The target is the C-terminal domain-containing transposon Tn7 transposition protein TnsD from Photobacterium.

Target sequence: MDYYAGIELQHIYLEVYAERYHSLRQYFEAYYCYRHGLVTRQNKPDWAQILPHAMPSKAARATGYLKLCVSELKLPLEVMVGKLKTLVRDDELSVAAIQHLLEQELAYVRITREEWKRLKDKGLLTAMPADYYRPDAQCYQDADSRFQRAAISFS

Starting binder sequence: MSDIEIKPIKPRSKRRPPPGSFMYLLVSKEGPLHILVAVKRRTRSGKVNVKIIAFNPENPGEEVPEEELEELLKHPKVKRVVEEATRKLLKRR

In silico complex, binder last:
Amino acid sequence: MDYYAGIELQHIYLEVYAERYHSLRQYFEAYYCYRHGLVTRQNKPDWAQILPHAMPSKAARATGYLKLCVSELKLPLEVMVGKLKTLVRDDELSVAAIQHLLEQELAYVRITREEWKRLKDKGLLTAMPADYYRPDAQCYQDADSRFQRAAISFS
Amino acid sequence: MSDIEIKPIKPRSKRRPPPGSFMYLLVSKEGPLHILVAVKRRTRSGKVNVKIIAFNPENPGEEVPEEELEELLKHPKVKRVVEEATRKLLKRR
């Protein structure tokens, strides 16, 4: 593991251990930046590199203009926080558990501003579809489900 | 254990309230040794305690075993830093 990504992971652990969730977006971004080499010459996280680095939707690839696009967490921040809260409630919080969650679920996509508006209009900007949480649903725990519900394609 | 330097690691967030933890990098002439953490926790009964944890910089996702932490805390500089951090964390309201 990159040394600086490890420091960010420790900060996330400390915030969650104290049941503080306000600053996690910043730590997620820094962790992601270090994990993917998205850093300045001074080895500081470079947030601007997330947008061009992120996996583009089909529409985002077609536009060719980054200013018409936004970066979006693959899994909404509020859902990521919910998973961390579950670790605390179930007495399963550890640095290793957080690391596993981040490595499995922390990613960014690049979508168009129009696609972002579709997520917002469908209430999917901060939440997953209900079937994401249903064990008997086909899209159970499928992070792509909210994009599919908003007709956002990545292939 | 020879001469070591203890450097505080500053958080990125400047949000209030005051921090409930302190983090330190322990460094020797050969390089980083450990990441040391002191963190305050309030139990359901309202009792406050401070937990001390250490991590290996080369595998910071894993806590060092209790035996290794106990050995680390025998170093006078480390013990002093931990005692000061604990005092600061318990002093706050």

All structures and outcomes described here are computed, from predicted models assessed at the interface, and none has been measured.

The first variant combines S13->R, G20->E and M23->A, and is strongly disfavored by the calculation. In the starting binder, loop residues S13 and G20 only graze the target, whereas strand residue M23 lies against target Q10, H11 and L14. Alanine would leave much of that surface uncovered, but the variant cannot be placed reliably and no single substitution can be blamed. The starting sequence remains the working design.

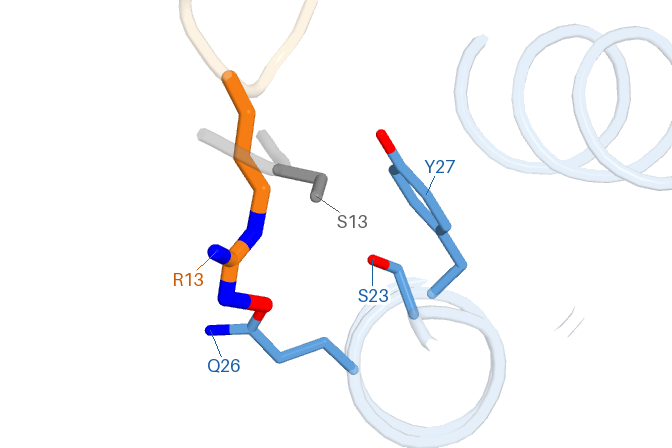
S13->R near target S23, Q26 and Y27, with the old side chain in gray, the new one in orange and target residues in blue. Throughout, dashed lines are the polar contacts of just the one model drawn; the text goes by what most predictions agree on, which may be fewer bonds.

P60->L, made alone, comes out behind in the prediction and is dropped. This binder loop proline rests on target G6, and its backbone forms a hydrogen bond with target Q10. Its ring may restrain the loop in a useful shape, although the model of the leucine variant is too uncertain to confirm this.

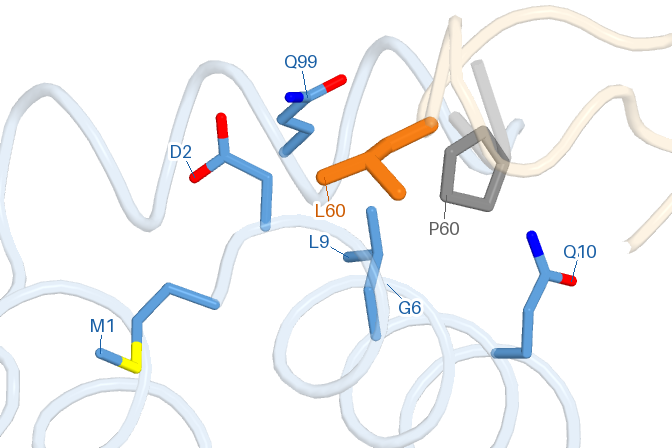
P60->L among target M1, D2, G6, L9, Q10 and Q99.

Together, R12->N, R15->K and F55->Y are predicted to be deleterious. Binder R12 reaches from a loop to form a salt bridge with target E8 and a hydrogen bond with target Y34, a span that the short, neutral asparagine is unlikely to cover. Binder R15 touches target H22, and F55, on a strand, meets target Q10 and V95. With no dependable model of the new complex, the effects cannot be separated, and none of the substitutions is kept.

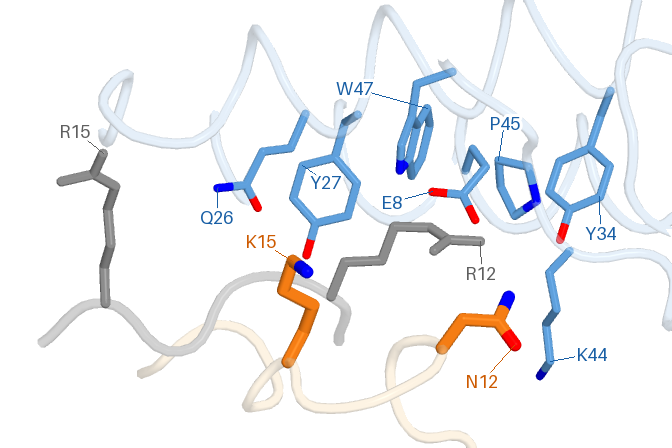
R12->N and R15->K laid onto the earlier pose, with target residues including E8, Y27, Y34 and W47.

G61->V is favored by the calculation and enters the working design. The binder's loop glycine offers a backbone hydrogen bond to target A96, whereas valine sets a branched, nonpolar side chain against target V95, A96 and Q99. Covering this helical patch probably accounts for the gain. Elsewhere, binder R12 gives up its salt bridge with target E8 and gains a hydrogen bond to target Y4.

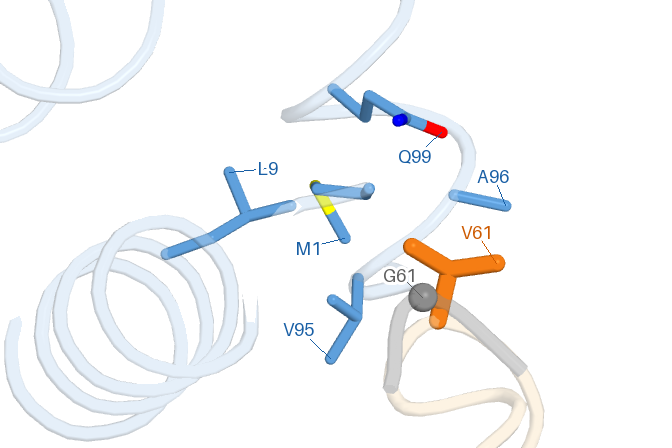
G61->V beside target V95, A96 and Q99.

With R41->Q, the variant falls far behind in the prediction and is discarded. Binder R41, on a strand, lies against target Y17, and arginine's long chain and flat, charged tip suit an aromatic ring. Glutamine may be too short to replace it in this arrangement, but the prediction settles on no reliable complex.

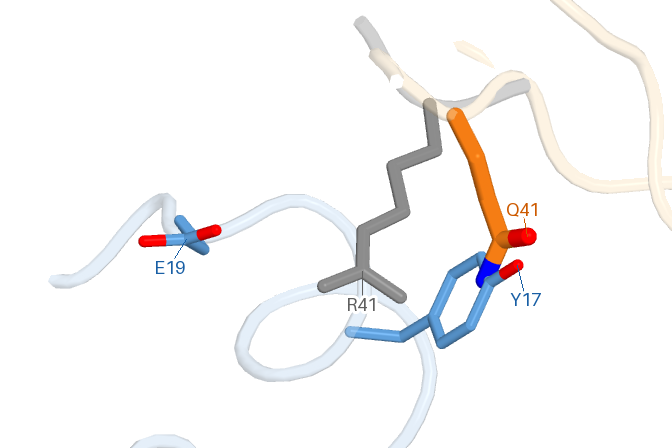
R41->Q laid onto the earlier pose, near target Y17 and E19.

The combination M23->I, L25->H and I53->L is predicted to be highly beneficial and becomes the working design. All are on binder strands. M23 has by now retained only target H11, while the branched I23 covers Q10, H11 and L14 along the target helix. Binder H25 skims target Y3 just as leucine does, and L53 preserves the contact with target Y13. The binder also settles into a different position, in which its R15 meets target W47 and its R16 forms a salt bridge with target E8. This variant alone cannot apportion the credit.

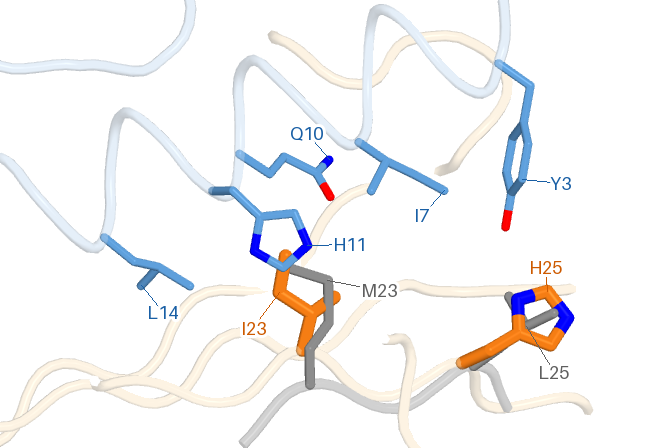
M23->I and L25->H facing target Y3, I7, Q10, H11 and L14.

The reversal H25->L is strongly disfavored, so histidine stays. Leucine actually makes fuller contact with target Y3, but the binder moves, and its R12 loses target Y4 and the hydrogen bonds to the backbone of target Q42 and N43. Histidine therefore seems to matter by supporting the overall arrangement, and it probably contributed to the preceding gain.

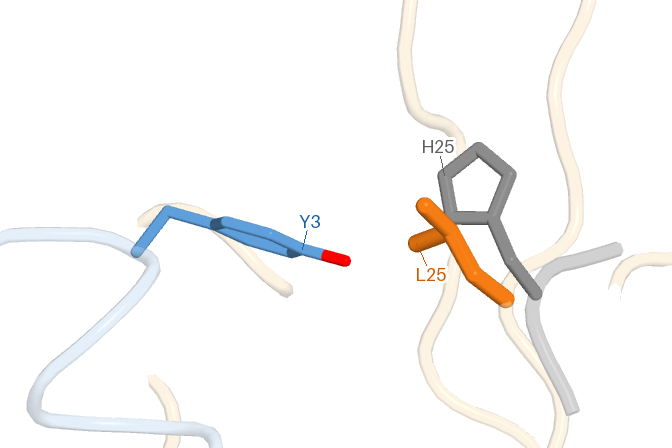
H25->L next to target Y3.

N49->Q comes out far behind and is not adopted. Both amides only brush target Y17 from their binder strand, so the local contacts do not explain the result. The added methylene is accompanied by a repositioning in which binder I9 leaves target I7, and binder R15 leaves target W47 to take over the E8 salt bridge from R16.

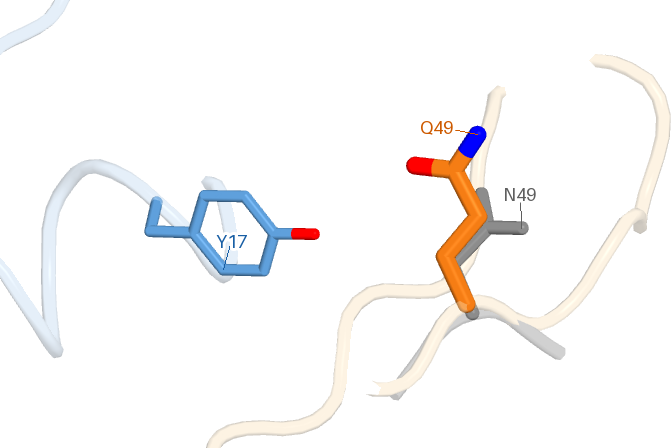
N49->Q next to target Y17.

Pairing L36->M with K40->L is predicted to be severely deleterious. On their shared binder strand, L36 covers target Q10 and L14, while K40 lies along target Y17 and forms a salt bridge with target E19. Methionine keeps only a glancing contact with Q10, and leucine at 40 retains Y17 but has no charge to offer E19. Either loss could matter, and the working design keeps both original residues.

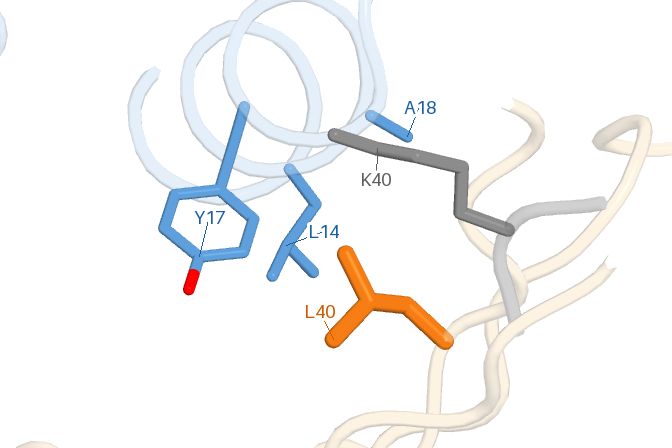
K40->L with target L14, Y17 and A18, the old binder laid onto the new pose.

L36->E is also heavily disfavored and is set aside. Glutamate still reaches target Q10 and L14, but it puts a carboxylate against a nonpolar leucine, where shedding water is likely to be costly. Nearby, binder I23 loses its contact with target Q10, and binder H34 its hydrogen bond to that residue. Touching the same residues is evidently not enough.

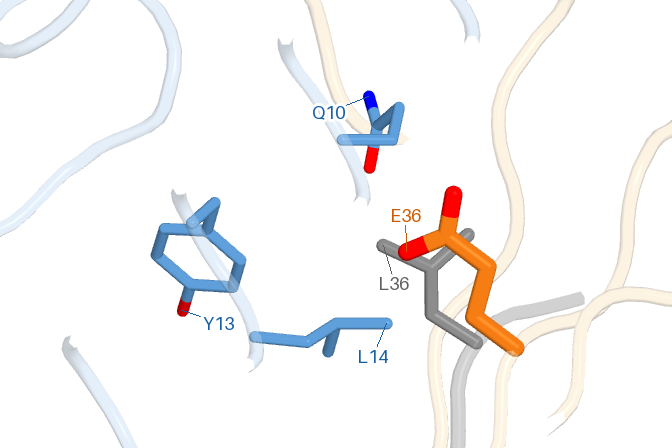
L36->E with target Q10, Y13 and L14.

A variant carrying G20->V, H34->Y and P60->L comes out behind the working design, which is retained. Binder G20 makes backbone hydrogen bonds to target E15 and R20, which valine exchanges for side-chain contacts with E15, A18 and R20. Binder H34, on a strand, hydrogen-bonds to target Y3 and Q10, whereas the larger tyrosine finds no lasting partner. Binder L60 keeps the backbone bond to target Q10 and touches Y3, G6 and I7. The binder shifts, again detaching its R12 from target Y4, Q42 and N43. Lost hydrogen bonds are a plausible cause, though leucine at 60 was also disfavored alone.

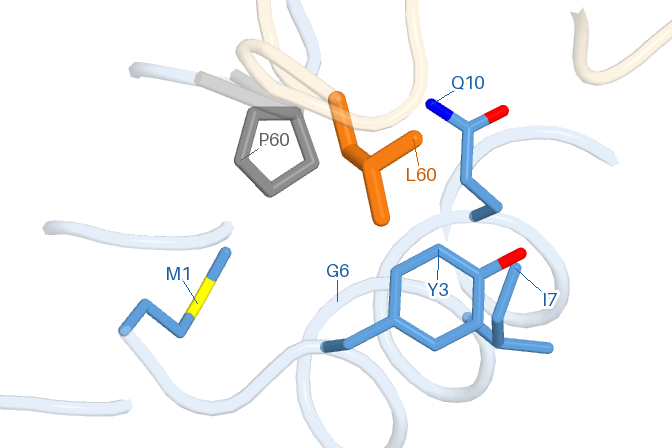
P60->L with target M1, Y3, G6, I7 and Q10.

The calculation strongly disfavors R12->W, and arginine is kept. Binder R12 lies on target Y4 and donates hydrogen bonds to Y34 and to the backbone of Q42 and N43. Tryptophan cannot reproduce that spread of donors and instead rests on target Y3 in a displaced complex. Together with the earlier asparagine variant, this suggests that the site needs both arginine's reach and its polar tip.

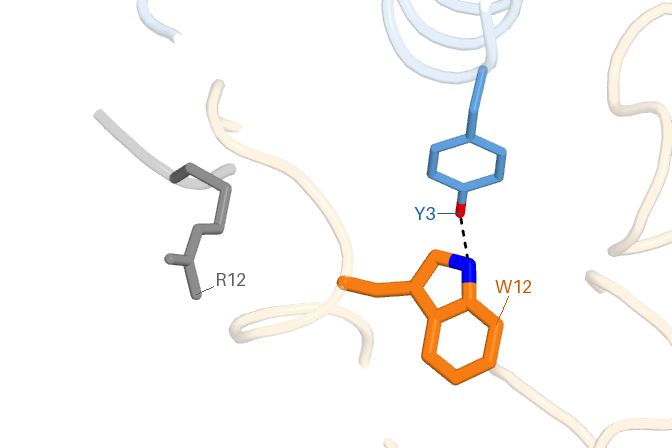
R12->W near target Y3, the old binder laid onto the new pose.

P11->A, A38->L and P57->A are jointly predicted to be deleterious and are not carried forward. Binder loop position 11 has no persistent target contact with either residue. Binder A38 touches target Y17, yet the larger leucine loses that contact, and alanine at loop position 57 weakens proline's contact with target Y3. The binder also moves. Crowding at 38 or a loosening of the loops could be responsible.

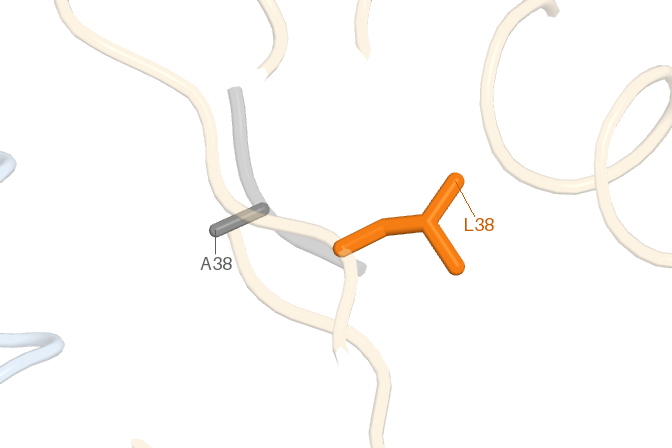
A38->L, the old binder laid onto the new pose, with no target residue close enough to be drawn.

T43->R comes out ahead in the prediction and joins the working design. Neither residue at this binder loop position holds a steady contact with the target, so the contacts do not explain the gain. An effect on loop conformation or overall charge is possible.

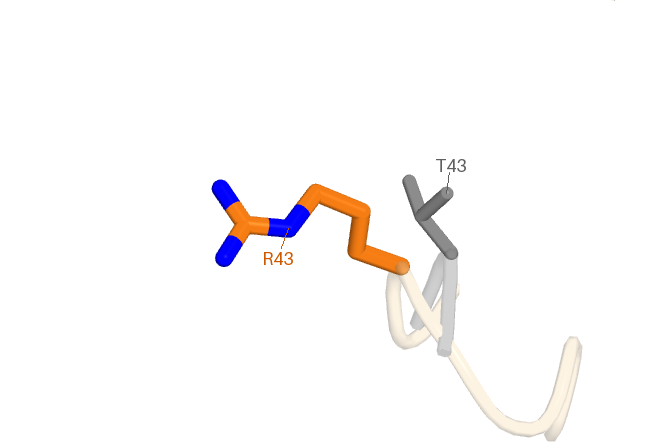
T43->R, with no target residue close enough to be drawn.

A38->G with R41->F is predicted to be beneficial, and both are carried forward. Removing the methyl group at binder strand position 38 turns a contact with target Y17 into a light touch on L14 and Y17. Binder R41 has already left target Y17, and phenylalanine makes no stable contact either, so the setting differs from that of the earlier glutamine substitution. The strand may sit more comfortably with less bulk at 38, but neither change is tested alone.

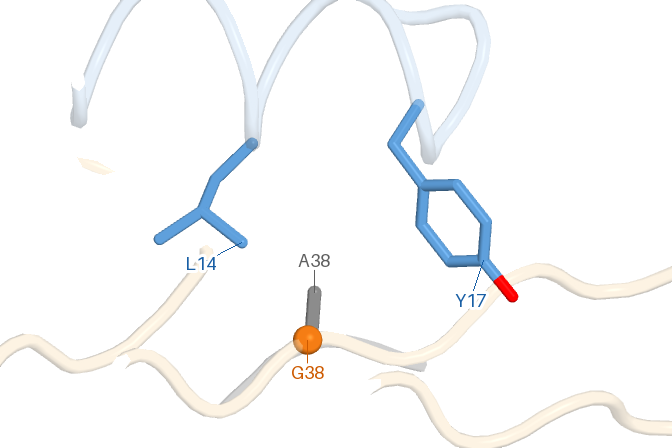
A38->G beside target L14 and Y17.

L53->N is disfavored by the calculation, leaving leucine in place. Binder L53 presents a nonpolar surface to the ring of target Y13, which the polar asparagine hardly reaches. Binder R12 and R16 also lose their hydrogen bonds to target Y34 and Y27, respectively. Since isoleucine makes the Y13 contact too, the preference appears to be for an aliphatic side chain.

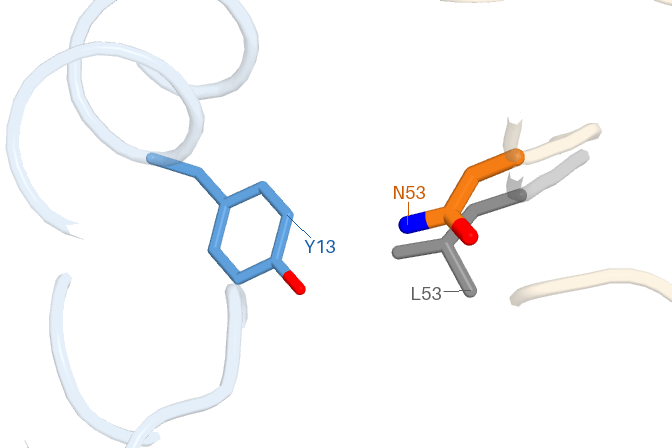
L53->N next to target Y13.

V37->G leaves the variant far behind and is rejected. Binder V37 only skirts target L14, and losing so marginal a contact hardly explains the size of the effect. Valine favors strands, whereas glycine here would adjoin binder G38 and might make the strand too flexible. Further away, binder R16 loses target Y27 and binder P19 loses target H11.

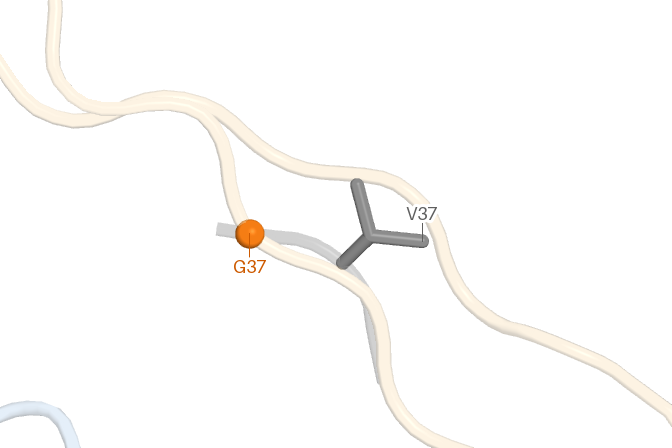
V37->G, with no target residue close enough to be drawn.

F22->Y, L36->F and L53->K together are predicted to be strongly deleterious, and the working design is unchanged. Binder strand position 22 loses its faint contact with target L14. Binder F36 still meets target Q10 and L14, though with a bulkier, flatter side chain, and binder K53 scarcely touches target Y13. The hydrogen bonds to target Y34 and Y27 disappear, as they do with asparagine at 53. This points toward the lysine without clearing the other substitutions.

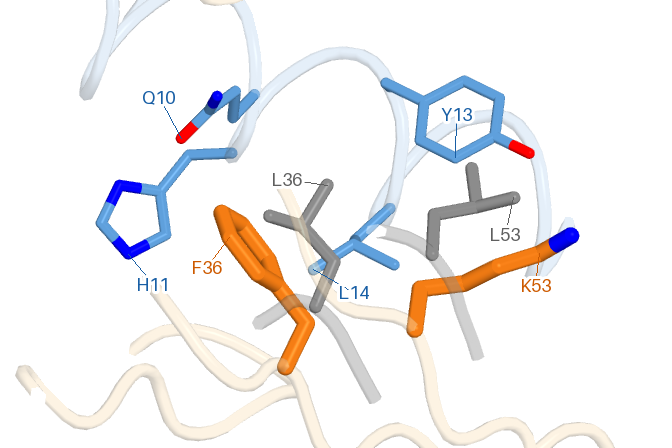
L36->F and L53->K with target Q10, H11, Y13 and L14.

The best design overall carries M23->I, L25->H, A38->G, R41->F, T43->R, I53->L and G61->V. It comes out far ahead of the starting binder in the prediction, and its interface is modelled with confidence.

Final binder sequence: MSDIEIKPIKPRSKRRPPPGSFIYHLVSKEGPLHILVGVKFRRRSGKVNVKILAFNPENPVEEVPEEELEELLKHPKVKRVVEEATRKLLKRR

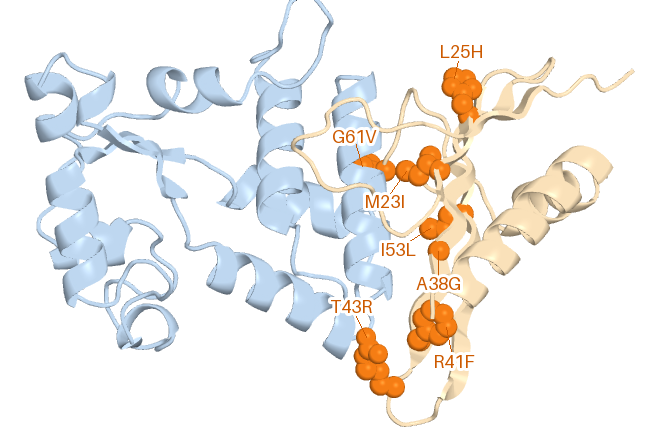
The whole final complex, with the target in pale blue, the binder in pale orange and side chains that differ from the start as orange spheres.

Against this target, the predictions favor a binder whose strands cover the helical face bearing Q10, H11, Y13 and L14 with branched aliphatic side chains, here I23, L36 and L53. Binder V61 extends that coverage to target V95, A96 and Q99, alongside F55, while binder P57 and P60 rest on target Y3 and G6. The polar sites call for long, basic side chains: binder R12 for target Y4, Y34 and the Q42 and N43 backbone, R16 for target E8 and Y27, R15 for target E29 and W47, and K40 for target Y17 and E19. Binder G20 and H34 add hydrogen bonds, although several of these residues are supported only by combined substitutions or by their modelled contacts.

The predictions also favor keeping binder H25, V37 and N49, despite their sparse contacts, and a small residue at 38. They disfavor a negative charge at 36, polar side chains at 53, replacement of R12 or P60, and changes that gain a local contact while pulling the arginine-rich loop away from its partners on the target.